The surface that this antibody Fv covered on its target, a DUF1059 domain-containing protein from Paraburkholderia, was a mix of helix and loop. It took in a helix with both polar and hydrophobic side chains, a stretch near the N-terminus, a histidine-bearing segment and part of the C-terminal tail.

Target sequence: MTRKYIDCREFPSETNCTVALSADSDGELLEAAVQHAVSVHKHADSPELREQLKTLFHEGTPPVEARHA

Starting design: VH: QVQLQQSGPRLVRPSQTLSLTCAISGDSVSSTSVAWSWIRQSPSRGLEWLGRTYYHSKWYNDYAVSVKSRITVNPDTSRNQFTLQLNSVTPEDTALYYCARETPGGETPVLGILDYWGQGTLVTVSS VL: QSALTQPASVSGSPGQSITISCTGTSSRIRRLNDVNWYQQHPDKAPKVLLYEDSKRASGVSSRFSGSKSGNTASLTISGLQAEDQADYHCSSLELWLGQVFGGGTKLTVL

A model of the two together, with the target as the first chain:
Amino acid sequence: MTRKYIDCREFPSETNCTVALSADSDGELLEAAVQHAVSVHKHADSPELREQLKTLFHEGTPPVEARHA
Amino acid sequence: QVQLQQSGPRLVRPSQTLSLTCAISGDSVSSTSVAWSWIRQSPSRGLEWLGRTYYHSKWYNDYAVSVKSRITVNPDTSRNQFTLQLNSVTPEDTALYYCARETPGGETPVLGILDYWGQGTLVTVSS
Amino acid sequence: QSALTQPASVSGSPGQSITISCTGTSSRIRRLNDVNWYQQHPDKAPKVLLYEDSKRASGVSSRFSGSKSGNTASLTISGLQAEDQADYHCSSLELWLGQVFGGGTKLTVL
Repeated sequence: MTRKYIDCREFPSETNCTVALSADSDGELLEAAVQHAVSVHKHADSPELREQLKTLFHEGTPPVEARHA
Repeated sequence: QVQLQQSGPRLVRPSQTLSLTCAISGDSVSSTSVAWSWIRQSPSRGLEWLGRTYYHSKWYNDYAVSVKSRITVNPDTSRNQFTLQLNSVTPEDTALYYCARETPGGETPVLGILDYWGQGTLVTVSS
Repeated sequence: QSALTQPASVSGSPGQSITISCTGTSSRIRRLNDVNWYQQHPDKAPKVLLYEDSKRASGVSSRFSGSKSGNTASLTISGLQAEDQADYHCSSLELWLGQVFGGGTKLTVL
């Protein structure tokens, strides 16, 4: 079981969201990310959203400062 | 082979609704493996993806943030077509509008590849 | 402004190779996802050339190749031909913004 995270600082948004979510399982992280997308970003929960989110997980913990390419 | 044929008016007054239709041959609007998208192009802003509709047990829509409050994309399974409605248009909505089929690439079901395009419809918004 | 930056124009002579870049702009783009490339001749709809950074669409010549390093994707056209004169657009999928395109590059073949 490998801890993973998703970090909104990596993605442009209207709100300039700085939330990062971490979990020890992909399932927990996905459900948290979907709830965040729906409630904060007003995205519909959809099959396409869920597939896209799964491609954006990183192993480890989010950095203190935002990542840059 | 897939072909997309567009139709709809080319002149729209400000504050009215822009409506376009895209008829599909060689595929089904209810195909579960693809989505059906609208894109527009203007000299000042280039290509802009507007939104899509797709079927996955039920119908879903995804819309670009910039137009989300004004756009609707609807399938019509009986005519095998899909439509764009853009409400409350302004001259900034003047553009060449395209419909396209949107498909995933490899084994991942993540959409994003526009592999078949309609011929384009230039829509002018002016008084 | 486009979230992806392309040069406005590039030029080359028949037989040469040229490269068109596509770079994620500003700190808003932390990671460049899979990039697609489209070719558009005057008065025609765009046509997909490459997808998933480097895979060629059906019927596309092996003269077209793609690569990505860091925050920059590249389209390379080798053995340049007159019919390659067109506009070229890159695109990538953004999580909250949907699909985004570069500003486009006009290729002139001299």

All structures and outcomes were computed rather than measured, with each change in binding reflecting how a structure predictor rated that variant's interface. Binder residues are marked HC (heavy chain) or LC (light chain), and unmarked residues belong to the target. Numbering runs sequentially along each chain and follows no antibody scheme.

In the starting model, CDR-H2 and CDR-H3 lay along the target from Ser46 to Gln52. CDR-L3 set LC Leu95 and LC Trp96 against Phe11 and its surroundings, while CDR-L1 reached Glu10 and His58. Each round was compared with the baseline, the best design up to that point.

Round 1 combined LC Ser27→Asp, LC Arg28→Lys and LC Arg31→Leu in CDR-L1, and predicted binding was far weaker. LC Arg31 had hydrogen-bonded to His58, whereas LC Ser27 had only grazed His68, and LC Arg28 had brushed Glu10 and Phe11. The variant could not be placed reliably on the target. A leucine side chain cannot form that hydrogen bond, but any of the edits could have been responsible.

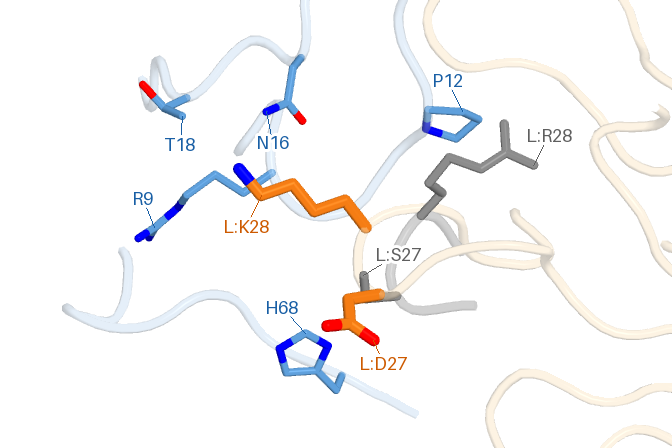
LC Arg28→Lys and LC Ser27→Asp near Arg9, Pro12, Asn16 and His68, with old side chains gray, new ones orange and target residues blue. Each close-up shows one of several predicted models, with close polar atoms joined by dashes; the text follows the consensus of the predictions, so the two can differ.

Round 2 tried LC Gln99→Thr in CDR-L3, which was predicted to be tolerated, with no clear gain or loss. Neither side chain kept in touch with the target. A salt bridge appeared between LC Arg30 and Glu10 without evident benefit, and the edit was not kept.

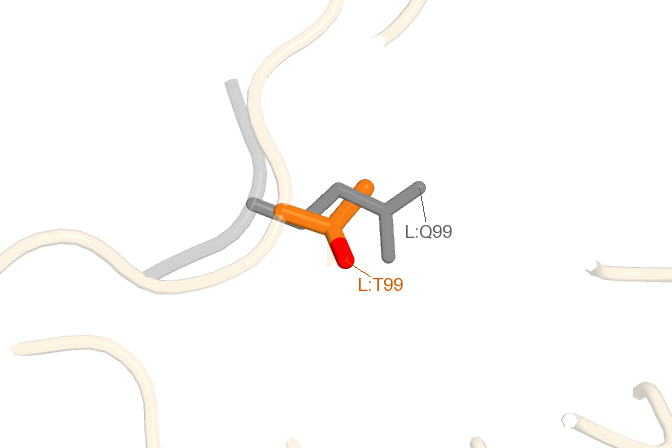
LC Gln99→Thr, with no target residue close enough to draw.

In round 3, HC Leu111→Ala in CDR-H3 was expected to reduce affinity sharply. The leucine had rested against Glu48 and hydrogen-bonded to it through its own backbone. Alanine retains that backbone, yet no dependable complex emerged, which suggested that the larger side chain helped seat the loop on the helix.

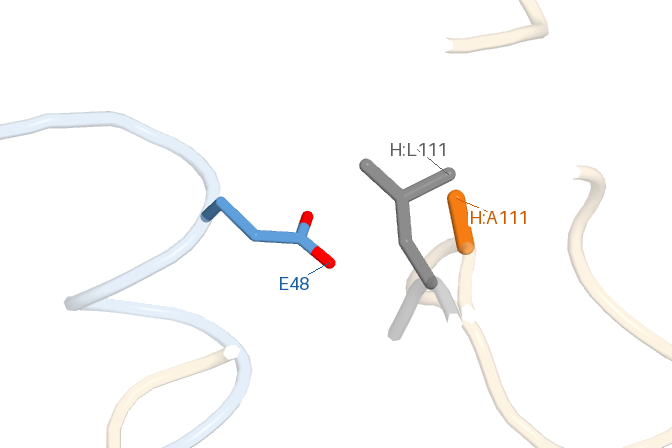
HC Leu111→Ala beside Glu48, with the variant laid onto the earlier design's pose.

Round 4 paired HC Tyr60→Phe with LC Arg31→Lys and came out far behind in the prediction. The CDR-H2 tyrosine had covered Ser46 and Pro47, and the arginine had bonded to His58. Both edits look conservative, but one removes a hydroxyl and the other replaces a flat guanidinium group with an amine. The variant's binding mode was uncertain, and the two effects could not be separated.

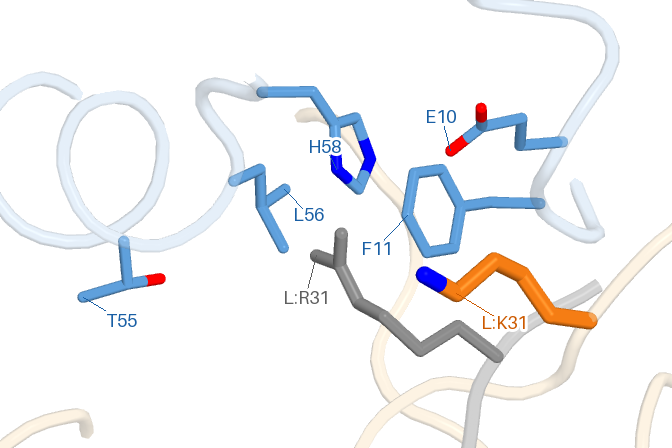
LC Arg31→Lys among Glu10, Phe11, Thr55, Leu56 and His58.

With LC Trp96→Gln in round 5, predicted affinity was much lower. This CDR-L3 tryptophan had nestled among Cys8, Phe11, Ser13, Ala37 and His41, bridging parts of the target that are distant in sequence. The glutamine variant found no convincing placement, plausibly because a flexible polar side chain could not stand in for the broad indole ring.

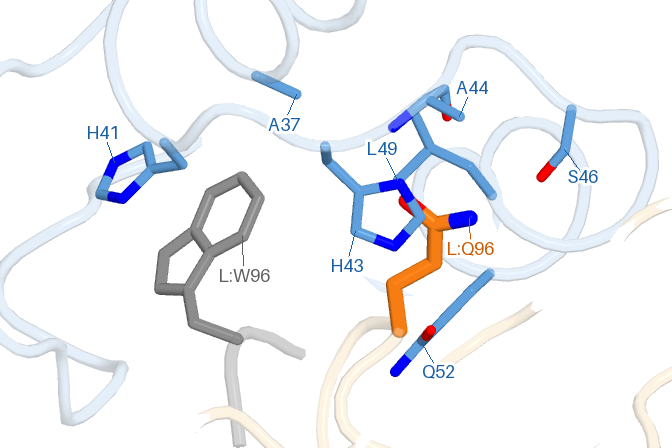
LC Trp96→Gln near Ala37, His41 and His43, with the variant laid onto the earlier design's pose.

Round 6 introduced HC His56→Tyr in CDR-H2 and HC Leu114→Phe in CDR-H3, and the pair was predicted to be advantageous. The tyrosine lay against Pro47 as the histidine had, while neither residue at HC position 114 held a lasting target contact. Tyrosine rings often stack well on proline, and the phenylalanine may have supported its own loop, but neither edit was tested alone. Both entered the baseline.

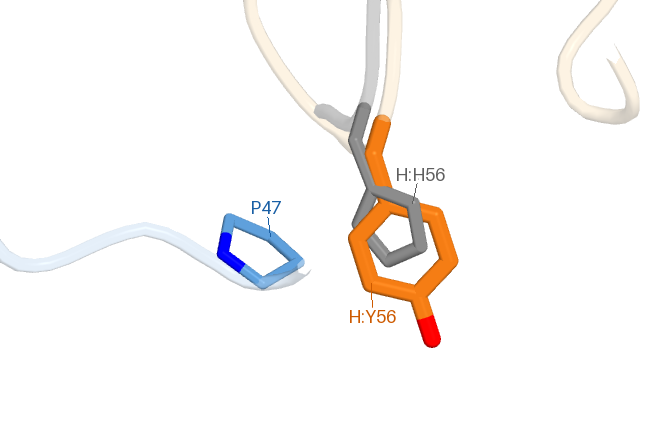
HC His56→Tyr next to Pro47.

Round 7 made LC Trp96→Phe, and predicted binding weakened greatly. The phenylalanine kept Phe11 and His41 and picked up His43, but gave up Cys8, Ser13 and Ala37. Neighbouring LC Leu95 also came away from Gln52. Aromatic character alone seemed insufficient at this site.

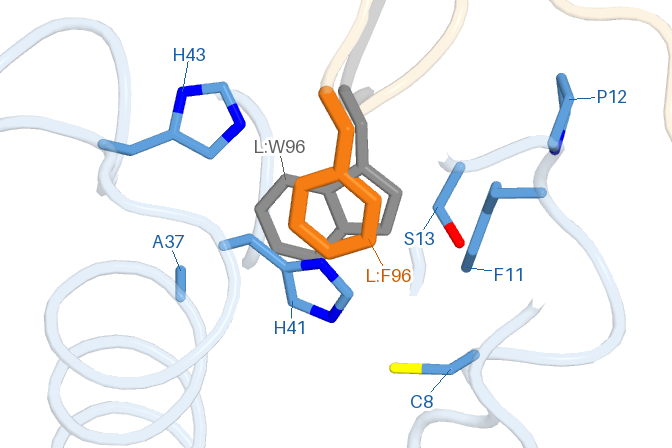
LC Trp96→Phe among Cys8, Phe11, Ser13, Ala37, His41 and His43.

The edit in round 8, HC Tyr54→His in CDR-H2, was predicted to be severely damaging. The tyrosine had leaned on Glu48 and hydrogen-bonded to its backbone. With histidine, the model offered no trustworthy arrangement, leaving open whether the bond or the larger, less polar ring had mattered.

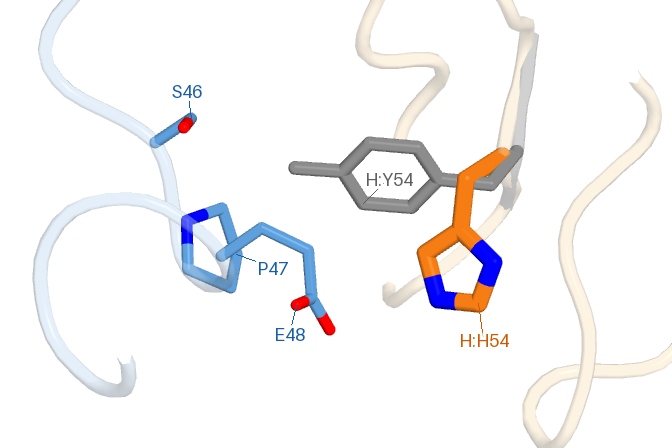
HC Tyr54→His near Ser46, Pro47 and Glu48, with the variant laid onto the earlier design's pose.

Round 9 tested HC Tyr54→Phe, and predicted affinity was higher. Phenylalanine stayed against Glu48 without the hydrogen bond. Taken with the histidine result, this implied that the six-membered ring was the useful part. A hydroxyl must shed water to enter an interface, and its bond may not have repaid that cost here. HC Phe54 was carried forward.

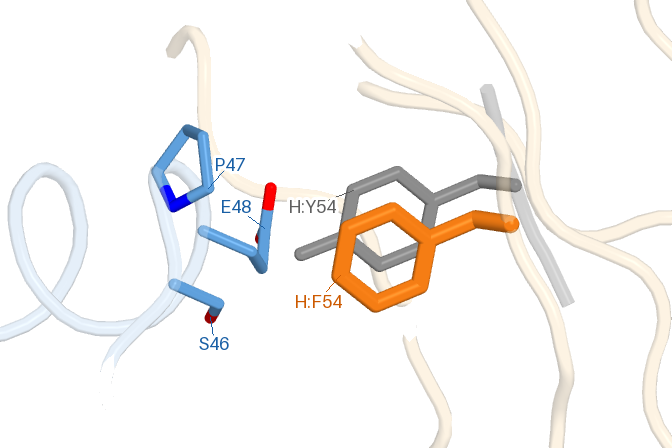
HC Tyr54→Phe near Ser46, Pro47 and Glu48.

Round 10 brought together HC Pro109→Ser, LC Ile29→Asn and LC Trp96→Phe, and the variant came out behind in the prediction. The CDR-H3 proline had skimmed Glu48 and Glu51, and serine skimmed only Glu48. In CDR-L1, the isoleucine's contact with Glu10 gave way to faint contacts between asparagine and Arg67, His68 and Ala69. This time the phenylalanine retained all of the tryptophan's partners, so the losses seen in round 7 could not explain the result. No single edit could be blamed, and none was kept.

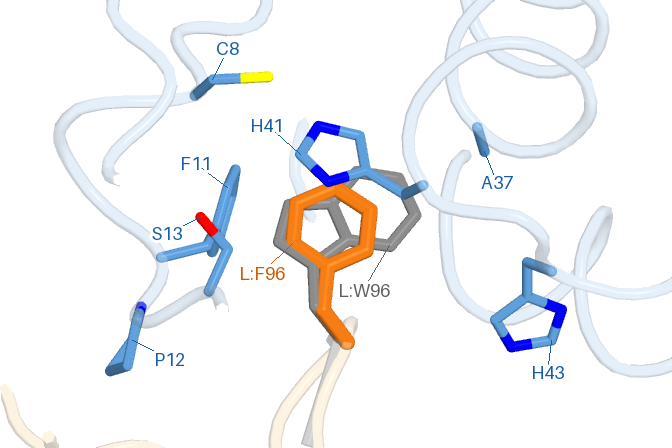
LC Trp96→Phe with Cys8, Phe11, Ser13, Ala37 and His41 around it.

In round 11, HC Tyr60→Gly made predicted binding much weaker. Removing the ring ended this position's contact with Ser46 and Pro47, and HC Phe54 parted from Glu48. A new salt bridge between HC Arg52 and Glu48 did not compensate. Besides leaving a gap, glycine may have loosened CDR-H2.

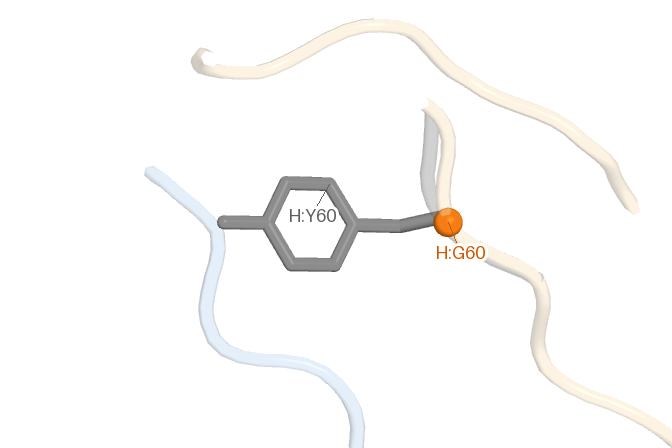
HC Tyr60→Gly, with the old binder laid onto the new pose and no target residue close enough to draw.

Round 12 turned to LC Glu94→Thr in CDR-L3, which was expected to reduce affinity by a wide margin. The glutamate had lain against Pro12, and the variant had no well-defined position on the target. Threonine is shorter and branches close to the backbone, so it may have disturbed the loop that presents LC Leu95 and LC Trp96.

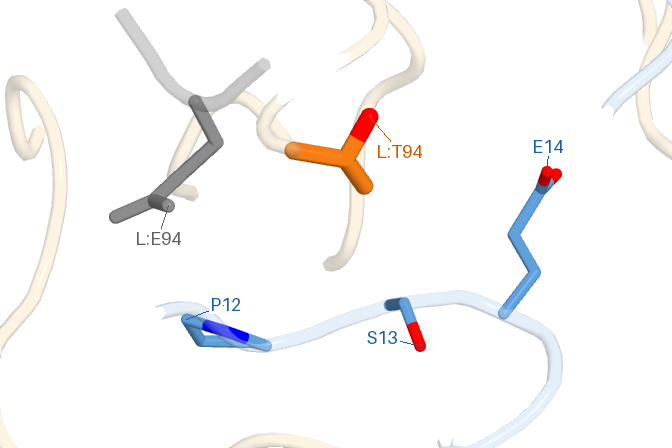
LC Glu94→Thr near Pro12, Ser13 and Glu14.

Round 13 combined HC Pro104→Ser, LC Glu94→Met and LC Gln99→Thr, which together were expected to enhance affinity. HC position 104, in CDR-H3, and LC position 99 made no persistent target contact before or after. Methionine exchanged the glutamate's contact with Pro12 for a light touch on Gln52. The gains appeared in CDR-L1, where LC Ser27 now lay against His68 and hydrogen-bonded to it, and LC Arg28 settled onto Phe11.

This pointed to an indirect effect, although no edit could be singled out, and LC Gln99→Thr alone had been neutral on the starting design. LC position 94 evidently did not need a negative charge in this setting, and methionine shares glutamate's lack of branching near the backbone. All three edits joined the baseline.

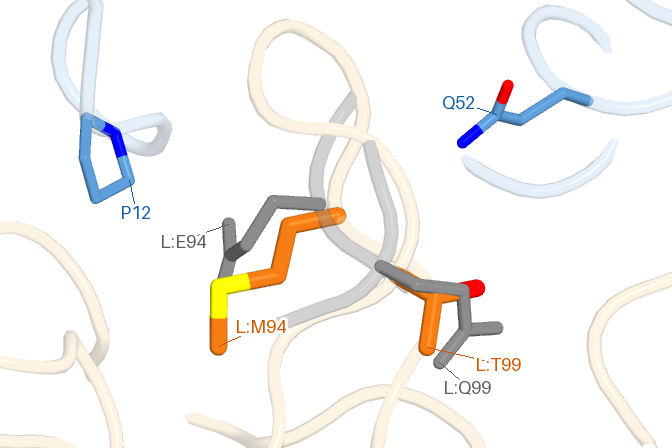
LC Glu94→Met and LC Gln99→Thr, shown with Pro12 and Gln52.

For HC Leu111→Tyr in round 14, predicted affinity was lower. Tyrosine still met Glu48, but the backbone hydrogen bond was gone, and HC Asp62 now sat close to the like-charged Glu48. The bulkier ring probably shifted the fit around that glutamate, and the baseline kept its leucine.

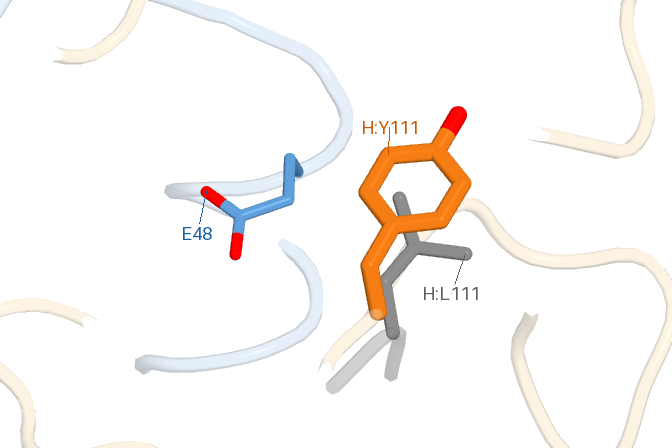
HC Leu111→Tyr beside Glu48.

Round 15 made HC Tyr56→Leu, which fell far behind in the prediction. Leucine still touched Pro47, and HC Phe54 gained a contact there, but LC Ser27 lost its hold on His68 and its backbone hydrogen bond with Ala69. A flat ring against Pro47 may have helped orient the whole Fv, which would explain how a heavy-chain edit disturbed light-chain contacts.

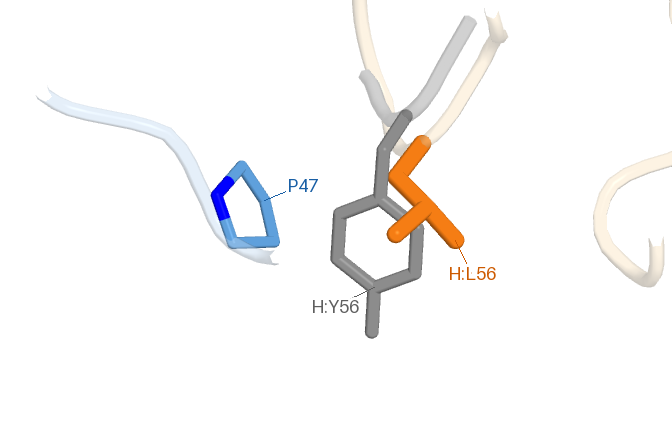
HC Tyr56→Leu next to Pro47.

Round 16 joined HC Leu111→Ser with LC Ser26→Asn and LC Ile29→Leu, a set predicted to be highly damaging. CDR-L1 changed little, as both edited positions stayed by Pro12 and LC position 26 lost a faint contact with Ala69. The new HC Ser111, however, no longer engaged the target. HC Val110 slid from Glu51 and Gln52 to Glu48, HC Phe54 lost Glu48, and HC Asp62 again approached that negative charge. The heavy-chain edit was the likeliest cause, given the alanine and tyrosine results, but it was not isolated.

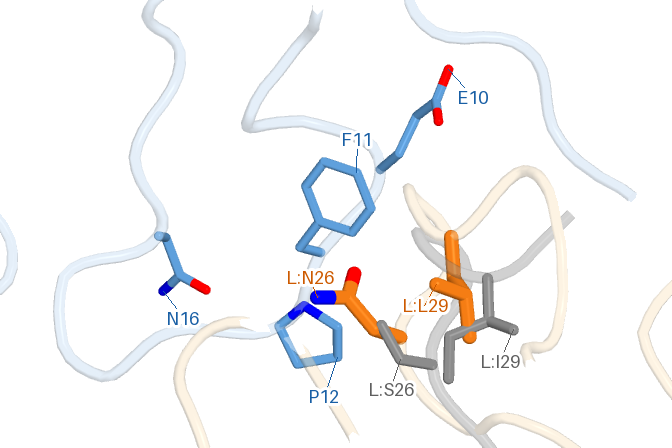
LC Ile29→Leu and LC Ser26→Asn near Glu10, Phe11, Pro12 and Asn16.

In round 17, LC Asn33→Phe in CDR-L1 left predicted binding about the same. The ring turned a glancing contact with Leu56 into a fuller hydrophobic one, while LC Arg30 came near the positively charged Arg67. These effects may have offset each other, and the edit was not adopted.

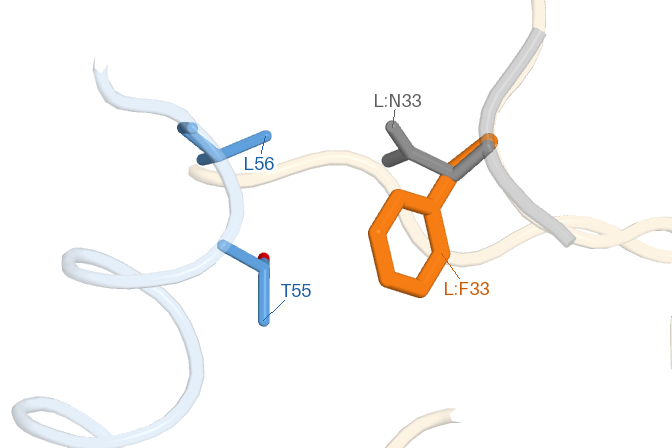
LC Asn33→Phe beside Thr55 and Leu56.

The best design overall came from round 13. It carried HC Tyr54→Phe, HC His56→Tyr, HC Pro104→Ser, HC Leu114→Phe, LC Glu94→Met and LC Gln99→Thr. Its interface was modelled with confidence, and its predicted binding was far stronger than that of the starting design.

Final design: VH: QVQLQQSGPRLVRPSQTLSLTCAISGDSVSSTSVAWSWIRQSPSRGLEWLGRTFYYSKWYNDYAVSVKSRITVNPDTSRNQFTLQLNSVTPEDTALYYCARETSGGETPVLGIFDYWGQGTLVTVSS VL: QSALTQPASVSGSPGQSITISCTGTSSRIRRLNDVNWYQQHPDKAPKVLLYEDSKRASGVSSRFSGSKSGNTASLTISGLQAEDQADYHCSSLMLWLGTVFGGGTKLTVL

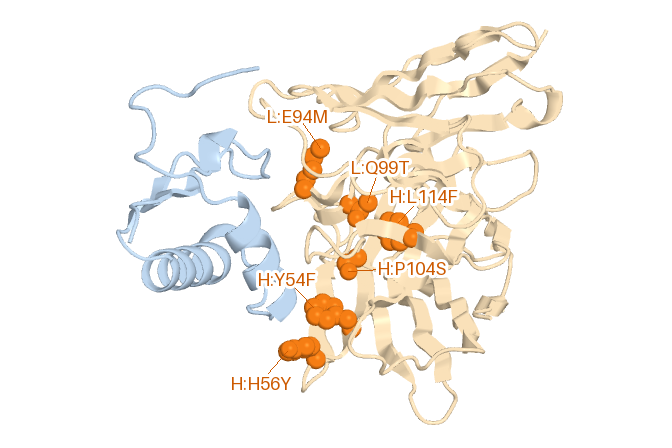
The whole final complex, with the target pale blue, the binder pale orange and side chains that differ from the start as orange spheres.

Against Ser46, Pro47 and Glu48, the predictions favored an aromatic CDR-H2, with phenylalanine at HC position 54 and tyrosines at HC positions 56 and 60. They also favored the medium-sized, hydrophobic HC Leu111, whose backbone bonded to Glu48 while HC Val110 covered Glu51 and Gln52. In CDR-L3 they preferred the full indole of LC Trp96 against Cys8, Ser13, Ala37 and His41, with LC Leu95 beside it on Phe11, Gln52, Leu53 and Leu56. CDR-L1 completed the modelled interface, with LC Ser27 bonding to His68 and Ala69, and LC Arg28 to the backbone of Cys8, Phe11, Asn16 and Cys17.

The predictions disfavored shrinking LC Trp96, replacing HC Leu111, removing the CDR-H2 rings, and placing histidine at HC position 54 or threonine at LC position 94. Replacing LC Arg31 also looked risky, though it was only tried alongside other edits. Overall, well-fitted rings and hydrophobic side chains appeared to count for more in predicted binding than added salt bridges did.